# Side-chain changes in a minibinder designed against phosphopantetheine adenylyltransferase

The starting design was a 68-residue minibinder modelled against phosphopantetheine adenylyltransferase, an enzyme of coenzyme A biosynthesis.

Target sequence: MKSAVYPGTFDPITNGHLDILKQALIIFDRVVIAVAPNVSKSPLFSLEERLQMIRQSIDKQNGVEVISSEGLTVELARQVKVQAIIRGIRTGEDLAAENQMALMNRHLAPELTTIAFFPGEPFAYVSSSLIKEVHKFGGDITHHVPPAVVKALEEKRGK

Starting design: SPVYIEEAELESPNARARIVMRIEGNNVIALFVASSTKGDEYAFLLVAKRPADEVRAFLKEVFDEFAQ

Predicted structure:
């Protein structure tokens, strides 16, 4: 059985993240989405809000688990007993950073393979940061995030 | 260990893929790029410490699954 962990902040989860997950499920029978509880930037959503949106967005998808976890990605991978680390790459800058991180992770845990997916063209420009920015200024983001995120963003705006 | 750069192409009626691998002993970095006749795209960077034959076999399995 092939298993992987998909770590990230998911503040919020986007259709880009869901596309990466879809690509990963071609390879893996089990994917553990691991949400970082503390983020270095001021998060828009609490940990519990982020977990809830992810769970609602992957509802009924076999082979997907959602947890929160902090610390080194390789230690997380060992704790959940997976063979691989899933990442996403949107830009050339992401590629350089993800390759460097993957090489460090290989050094720390040679038994783990990193697989970094490129999102499909419709999702190539979608990031949580961009979604938050467009929404802040009143732009339409409904095509770039799952319905649970649209609802959560509307609730934030009403506050 | 010497460094090898290897390219390969995989093809089926439903899909094709191009693979580029940098191999240095058991240190492998691979780029896998595939498309289907339906317009689906699938691409990833793989970073592993595995024998190159093992990685080739794995990438063939991935292609076969994508091409279904």
């Amino acid at each position: 059985m092939k298993s992987a962990v998909y770590p990230g902040t998911f503040d919020p989860i986007t259709n880009g993240h869901l596309d990466i997950l879809k690509q990963a499920l071609i390879i893996f029978d089990r994917v553990v989405i691991a949400v970082a509880p503390n983020v270095s930037k001021s998060p828009l959503f609490s940990l519990e809000e982020r977990l809830q949106m992810i769970r609602q967005s992957i509802d009924k998808q076999n082979g997907v688990e959602v947890i929160s976890s902090e610390g080194l990605t390789v230690e997380l991978a060992r704790q959940v007993k997976v063979q691989a680390i899933i990442r996403g790459i949107r830009t050339g800058e992401d590629l350089a950073a993800e390759n460097q991180m993957a090489l460090m992770n290989r050094h720390l845990a040679p038994e783990l393979t990193t697989i970094a997916f490129f999102p499909g063209e419709p999702f190539a420009y979608v990031s949580s940061s961009l979604i938050k920015e467009v929404h802040k200024f009143g732009g339409d983001i409904t095509h770039h995030v799952p319905p649970a995120v649209v609802k959560a963003l509307e609730e934030k705006r009403g506050k | 260990s010497p460094v090898y750069i290897e390219e390969a192409e995989l093809e089926s009626p439903n899909a094709r893929a191009r693979i580029v691998m940098r191999i240095e002993g058991n240190n492998v970095i691979a780029l896998f790029v595939a498309s289907s006749t339906k317009g689906d795209e699938y691409a990833f960077l793989l970073v592993a410490k595995r024998p190159a034959d093992e990685v080739r076999a794995f990438l063939k399995e991935v292609f076969d699954e994508f091409a279904q």

The binder's fourth strand paired with a target strand, with backbone hydrogen bonds joining binder A43, L45 and V47 to target F118, A116 and T114, respectively. On one side of this pairing, binder Y42, F44 and L46, together with F58 and V62 from the helix, covered a largely hydrophobic surface around target I27, I115 and F117. On the other, binder L45 and V47 faced the target helix bearing N99, A102 and R106.

All structures and binding effects here are model predictions, and experiments might show otherwise. Each step made one change to the current lead, the best design up to that point.

## Step 1: E65R

E65R, in the binder helix, was predicted to be beneficial. Arginine kept the glutamate's contact with target I26 and added hydrogen bonds to the target backbone at I26 and I27. Unlike glutamate, arginine can donate hydrogen bonds to backbone carbonyls, which may have outweighed its proximity to the positive charge of target K2. Elsewhere, binder V28 lost its backbone hydrogen bond to target R106, and binder L45 lost contact with target N99. The variant became the current lead.

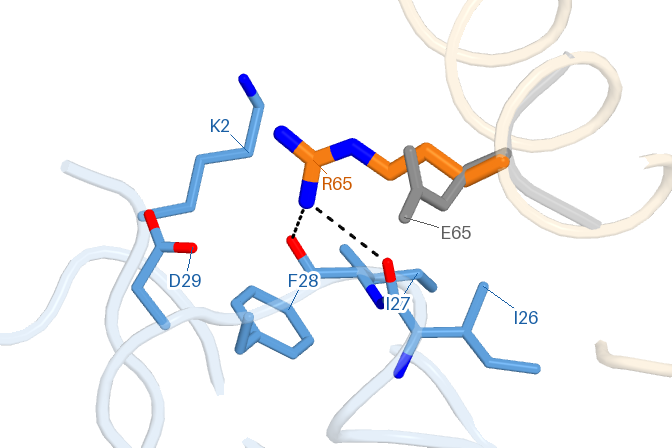
E65R with the old side chain in gray, the new one in orange, and target K2, I26, I27, F28 and D29 in blue. Throughout, dashed lines are the polar contacts of just the one model drawn; some don't hold up in repeat predictions, and the text doesn't count them.

## Step 2: L45M

L45M, in the pairing strand, left predicted binding unchanged. Methionine preserved the backbone pairing with target A116 and reached target L95 and N99, which leucine did not in the current lead. The added contact brought no evident advantage, and leucine was retained.

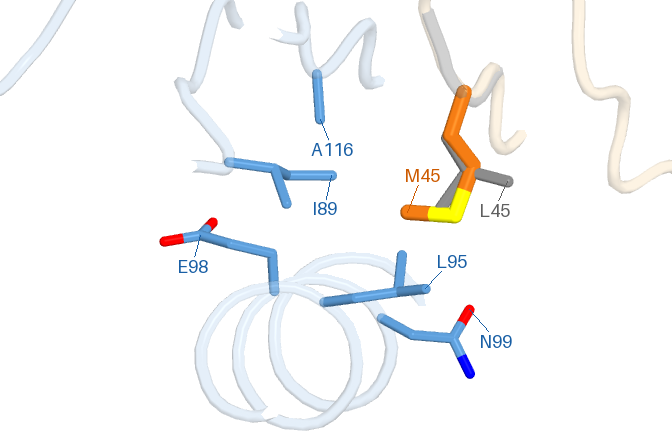
L45M beside target I89, L95, E98, N99 and A116.

## Step 3: V47M

With V47M, further along the same strand, the modelled interaction became weaker. Valine had rested against target A102 and R106, whereas methionine lay against A102 and L103. Binder A48 lost its backbone hydrogen bond to target R106, and binder L31 and A43 lost their packing against target F118. These disturbances together may have cost more than the new contact supplied. The change was not kept.

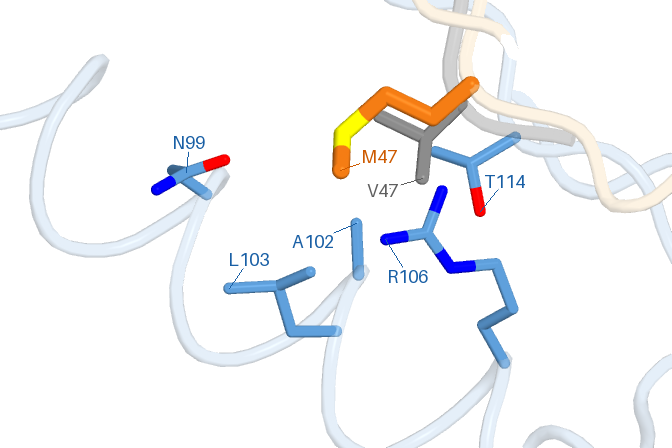
V47M with target N99, A102, L103, R106 and T114.

## Step 4: F58D

The helix change F58D was predicted to be strongly deleterious. The phenylalanine ring had nestled among target K2, I27 and I115, while aspartate only grazed target M1. The salt bridge from binder E61 to target K2 also disappeared, as did the contacts of binder R50 with target E111. A short, charged side chain was probably a poor cover for this hydrophobic patch, and F58 stayed.

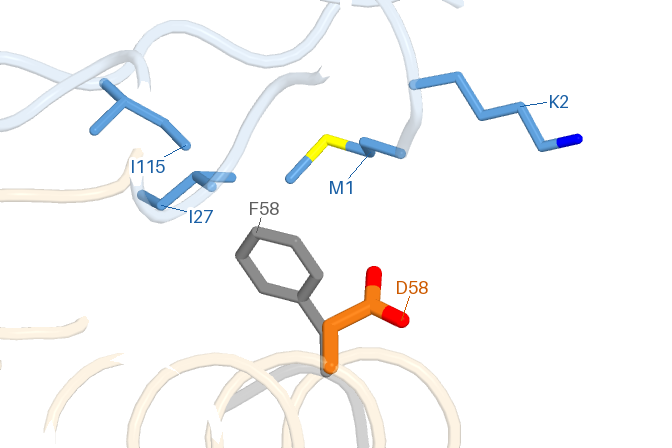
F58D near target M1, K2, I27 and I115.

## Step 5: Y42Q

Y42Q, early in the pairing strand, was predicted to be neutral. Glutamine kept a hydrogen bond to the backbone of target Q23 but gave up tyrosine's packing against target Q23, I26, I27 and F117. A new hydrogen bond from the backbone of binder A43 to target Q23 may have offset that loss. The current lead stood.

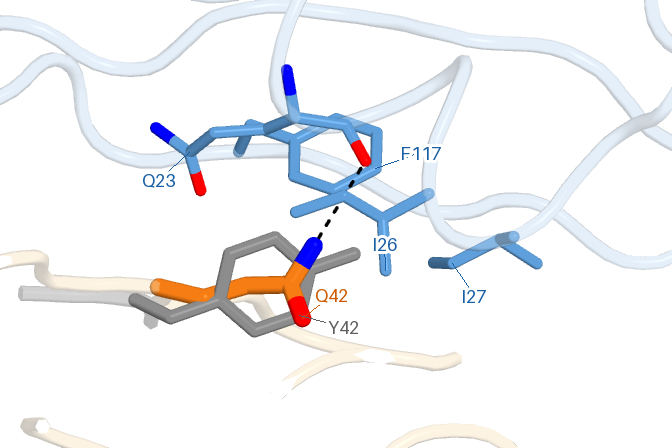
Y42Q alongside target Q23, I26, I27 and F117.

## Step 6: V47Q

Predicted binding was much weaker with V47Q. Glutamine maintained the strand pairing and formed a hydrogen bond to target N99, but lost valine's packing against target A102 and R106. Binder L31 and K49 also parted from target F118 and P110, respectively. A polar contact apparently could not replace nonpolar packing on this target helix, and the change was set aside.

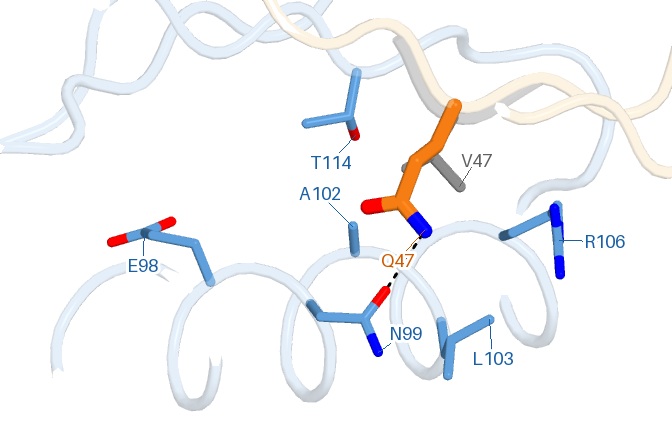
V47Q facing target N99, A102, L103, R106 and T114.

## Step 7: F58Y

F58Y was expected to hurt binding severely. Tyrosine still met target I115 and now also M1, but it no longer lay against target K2 or I27. Binder R50 also lost its packing against target E111. The added hydroxyl may have been hard to accommodate in a snug, nonpolar site. As with aspartate, the decline accompanied lost contact with target K2 and I27, and phenylalanine was kept.

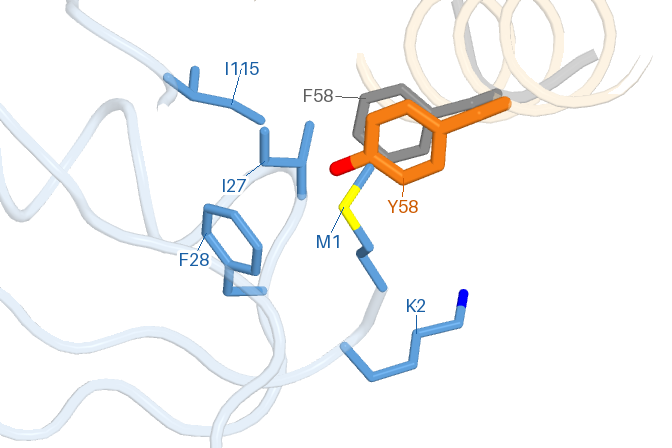
F58Y among target M1, K2, I27, F28 and I115.

## Step 8: V62M

V62M, in the binder helix, reduced predicted binding. Methionine retained valine's contact with target I27 and extended to target F117, but its neighbours rearranged. Binder Y42 and F44 lost their packing against target I27 as binder E61 and R65 gained it, and R65 lost its hydrogen bond to target I26. The longer side chain probably crowded an already filled patch, and it was not adopted.

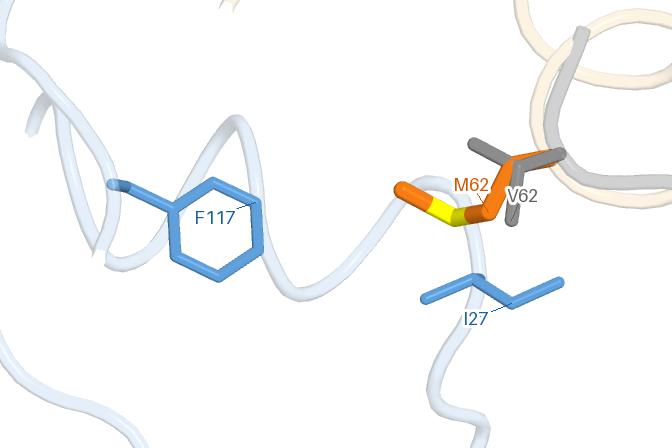
V62M next to target I27 and F117.

## Step 9: A48T

Late in the pairing strand, A48T was predicted to be deleterious. Threonine kept alanine's backbone hydrogen bond to target R106 and its contact with target T113, and added a hydrogen bond to T113. Packing was lost between binder R50 and target E111, and between binder L31 and target F118. The branched side chain may have shifted the strand, although the contacts gave no clear explanation. Alanine remained.

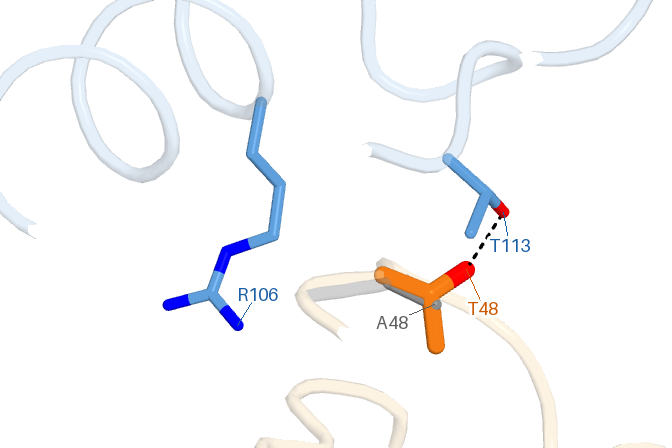
A48T with target R106 and T113.

## Step 10: Y42V

Predicted binding was unchanged by Y42V. Valine touched only target Q23, forfeiting tyrosine's hydrogen bond and its reach to target I26, I27 and F117. Meanwhile, the backbone of binder A43 bonded to target Q23, and binder F66 settled against target I26. Gains and losses seemed to balance, and the change was not carried forward.

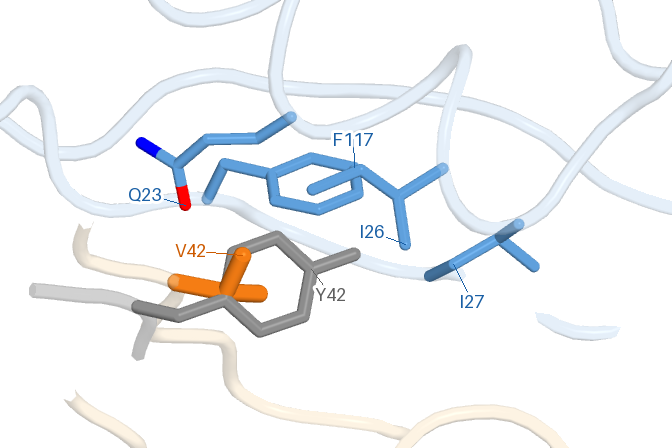
Y42V beside target Q23, I26, I27 and F117.

## Step 11: K49Q

K49Q, at the end of the pairing strand, was expected neither to help nor to hurt. Glutamine lay against target R106 and P110 just as lysine had, suggesting that this contact did not depend on the positive charge. The current lead kept its lysine.

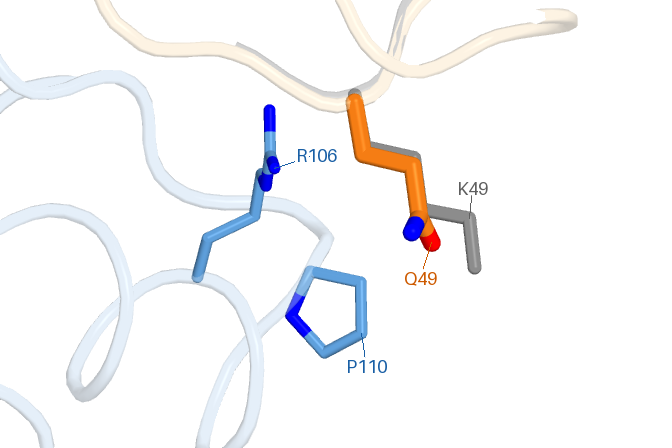
K49Q near target R106 and P110.

## Step 12: L45Y

The modelled interaction was about as strong with L45Y as without it. Tyrosine preserved the backbone pairing and added packing against target L95, N99, A116 and F118, while binder L31 lost contact with F118. As with methionine, there appeared to be room for a different hydrophobic side chain but little reward for the extra contact. The change was not kept.

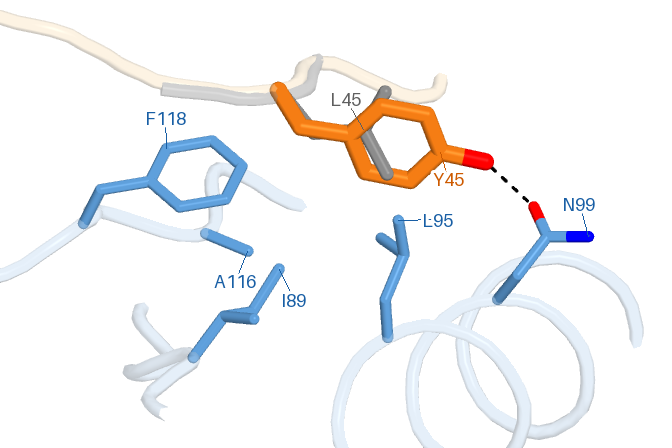
L45Y among target I89, L95, N99, A116 and F118.

## Step 13: L45E

L45E greatly reduced predicted binding. Glutamate made the same backbone pairing with target A116 as leucine, so the contacts did not explain the result. One possibility is the cost of partly burying a charge near the nonpolar target residues I89 and L95, which would fit the tolerance of uncharged methionine and tyrosine. Leucine stayed in place.

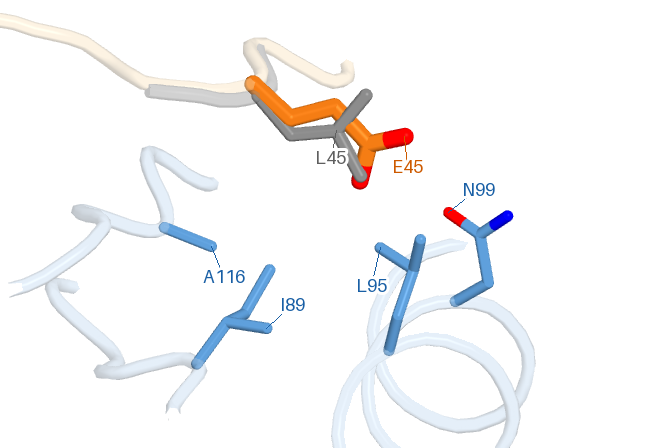
L45E with target I89, L95, N99 and A116.

## Step 14: E41K

The charge reversal E41K, in the binder's fourth strand, was predicted to be neutral. Neither glutamate nor lysine made a persistent contact with the target, which probably explains the indifference to charge. The current lead was retained.

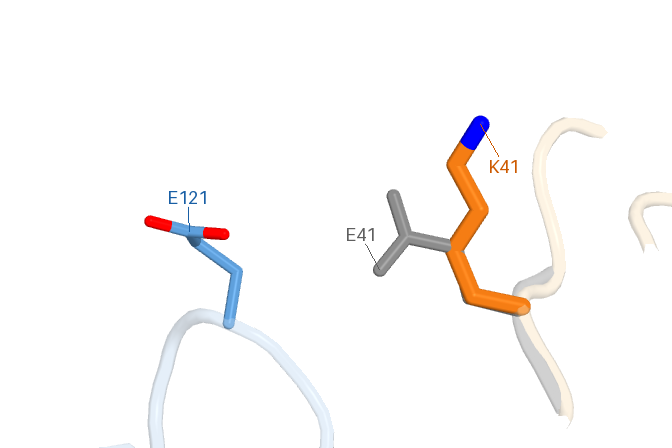
E41K shown with target E121.

## Step 15: Y42L

Predicted binding was stronger with Y42L. Leucine gave up tyrosine's hydrogen bond and its contact with target I27, but still covered target Q23, I26 and F117. Binder A43 gained a backbone hydrogen bond to target Q23, and binder F66 met target I26. Valine had allowed the same neighbouring gains, but neither it nor glutamine had reached target I26 or F117, so leucine's advantage plausibly lay in doing both. Y42L+E65R became the current lead.

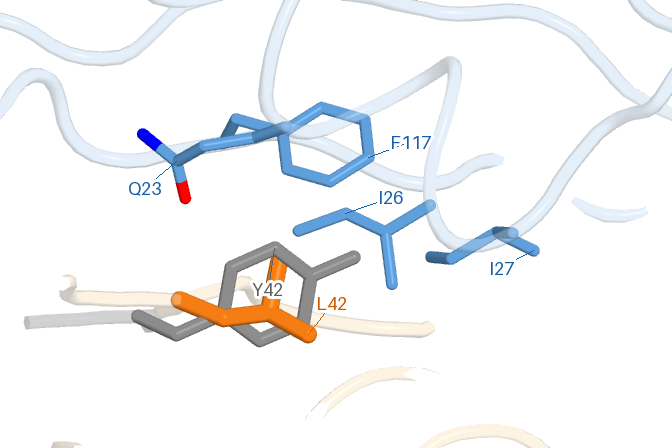
Y42L alongside target Q23, I26, I27 and F117.

## Step 16: F44G

F44G, in the middle of the pairing strand, made the modelled interaction far weaker. Phenylalanine had spanned target I27, I115 and F117, whereas glycine made only glancing contact with the target strand. Binder F32 came to touch target I115, and binder L42 lost target I26. Removing the ring probably hollowed out the hydrophobic cluster, and glycine may also have loosened the strand. F44 was kept.

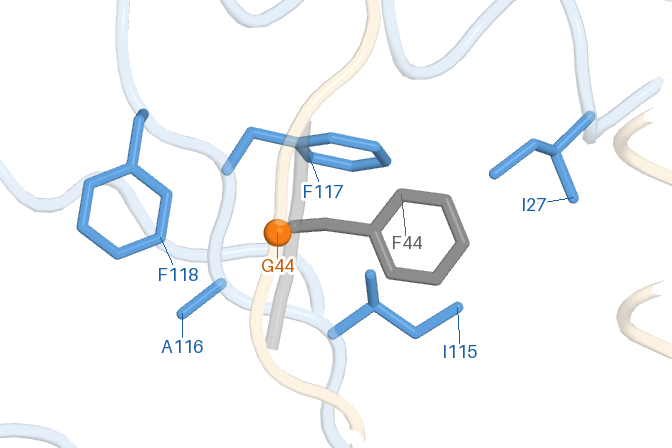
F44G opposite target I27, I115, A116, F117 and F118.

## Step 17: K49Q

K49Q, now made in the Y42L+E65R background, again left predicted binding unchanged. Both side chains contacted target R106 and P110, consistent with a position that accepts either a charged or a neutral polar residue. Lysine was retained.

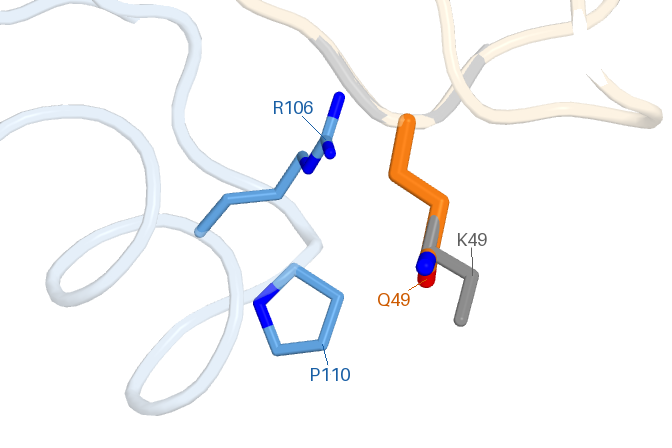
K49Q beside target R106 and P110.

## Step 18: V47W

V47W improved predicted binding. Tryptophan gave up valine's contact with target R106 but spread across target N99, A102, L103, T114 and A116, formed a hydrogen bond to N99, and preserved the strand pairing. Binder V28 regained its backbone hydrogen bond to target R106, and binder L45 replaced L31 against target F118.

Glutamine had also bonded to target N99, and methionine had also reached target L103, so neither contact seemed sufficient alone. The broad, rigid indole probably helped by filling the space between the target's helix and strand while sparing the backbone hydrogen bond from binder A48 to target R106. The change joined the current lead.

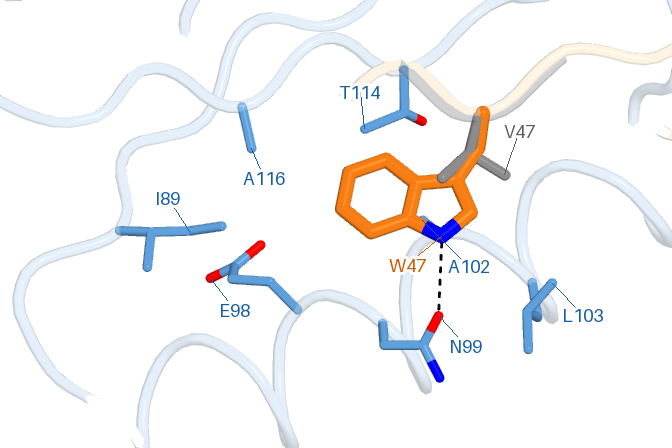
V47W among target N99, A102, L103, T114 and A116.

## Step 19: I29T

I29T, in the binder's third strand, was predicted to be neutral. Isoleucine had only brushed target N99 and R106, and threonine made similarly faint contact with R106. The position appeared peripheral to the interface, and the change was not adopted.

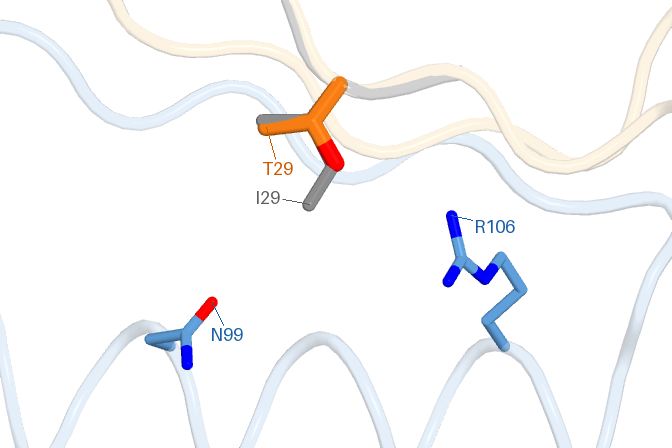
I29T near target N99 and R106.

## The final design: Y42L+V47W+E65R

The best design overall carried Y42L+V47W+E65R. Its predicted binding was far stronger than that of the starting design, and its interface was modelled with confidence.

Final design: SPVYIEEAELESPNARARIVMRIEGNNVIALFVASSTKGDELAFLLWAKRPADEVRAFLKEVFDRFAQ

The original strand pairing persisted, flanked by binder L42 on one side and W47 on the other. In this model, binder R65 lay against target I26, bonded to the backbone of target I27 and formed a salt bridge with target D29, while remaining close to target K2.

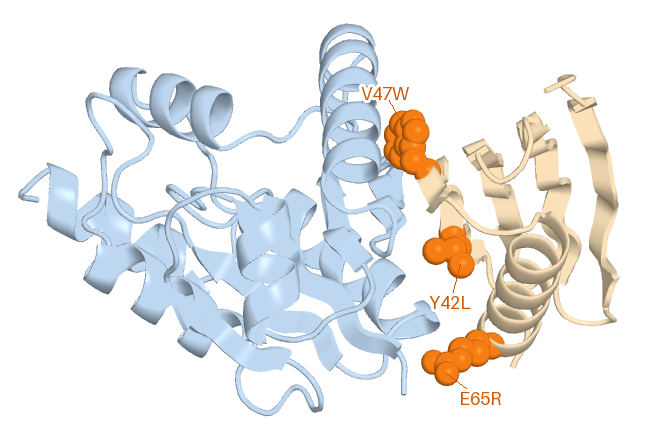
The final complex, with the target in pale blue, the binder in pale orange, and the side chains changed by Y42L+V47W+E65R as orange spheres.

## What this target wants from a binder

The predictions favored a strand paired with target T114, A116 and F118, with well-fitted hydrophobic side chains on both faces. Around target I27, I115 and F117, phenylalanines at binder positions 44 and 58 appeared to carry the interface, supported by leucine at 42 and a compact valine at 62. Toward target N99, A102 and L103, tryptophan was the preferred residue at binder position 47, while 45 accepted leucine, methionine or tyrosine. At the rim, arginine was favored over glutamate at binder position 65, within reach of the target backbone and D29. Binder positions 29, 41 and 49 tolerated the changes tried.

The predictions most strongly disfavored removing the ring at binder position 44, placing aspartate or even tyrosine at 58, and introducing glutamate at 45 or glutamine at 47. Methionine at 47 or 62 and threonine at 48 were also expected to hurt. Extra contacts alone did not ensure stronger predicted binding, which seemed to depend on how each side chain fitted both the target and its neighbours in the binder.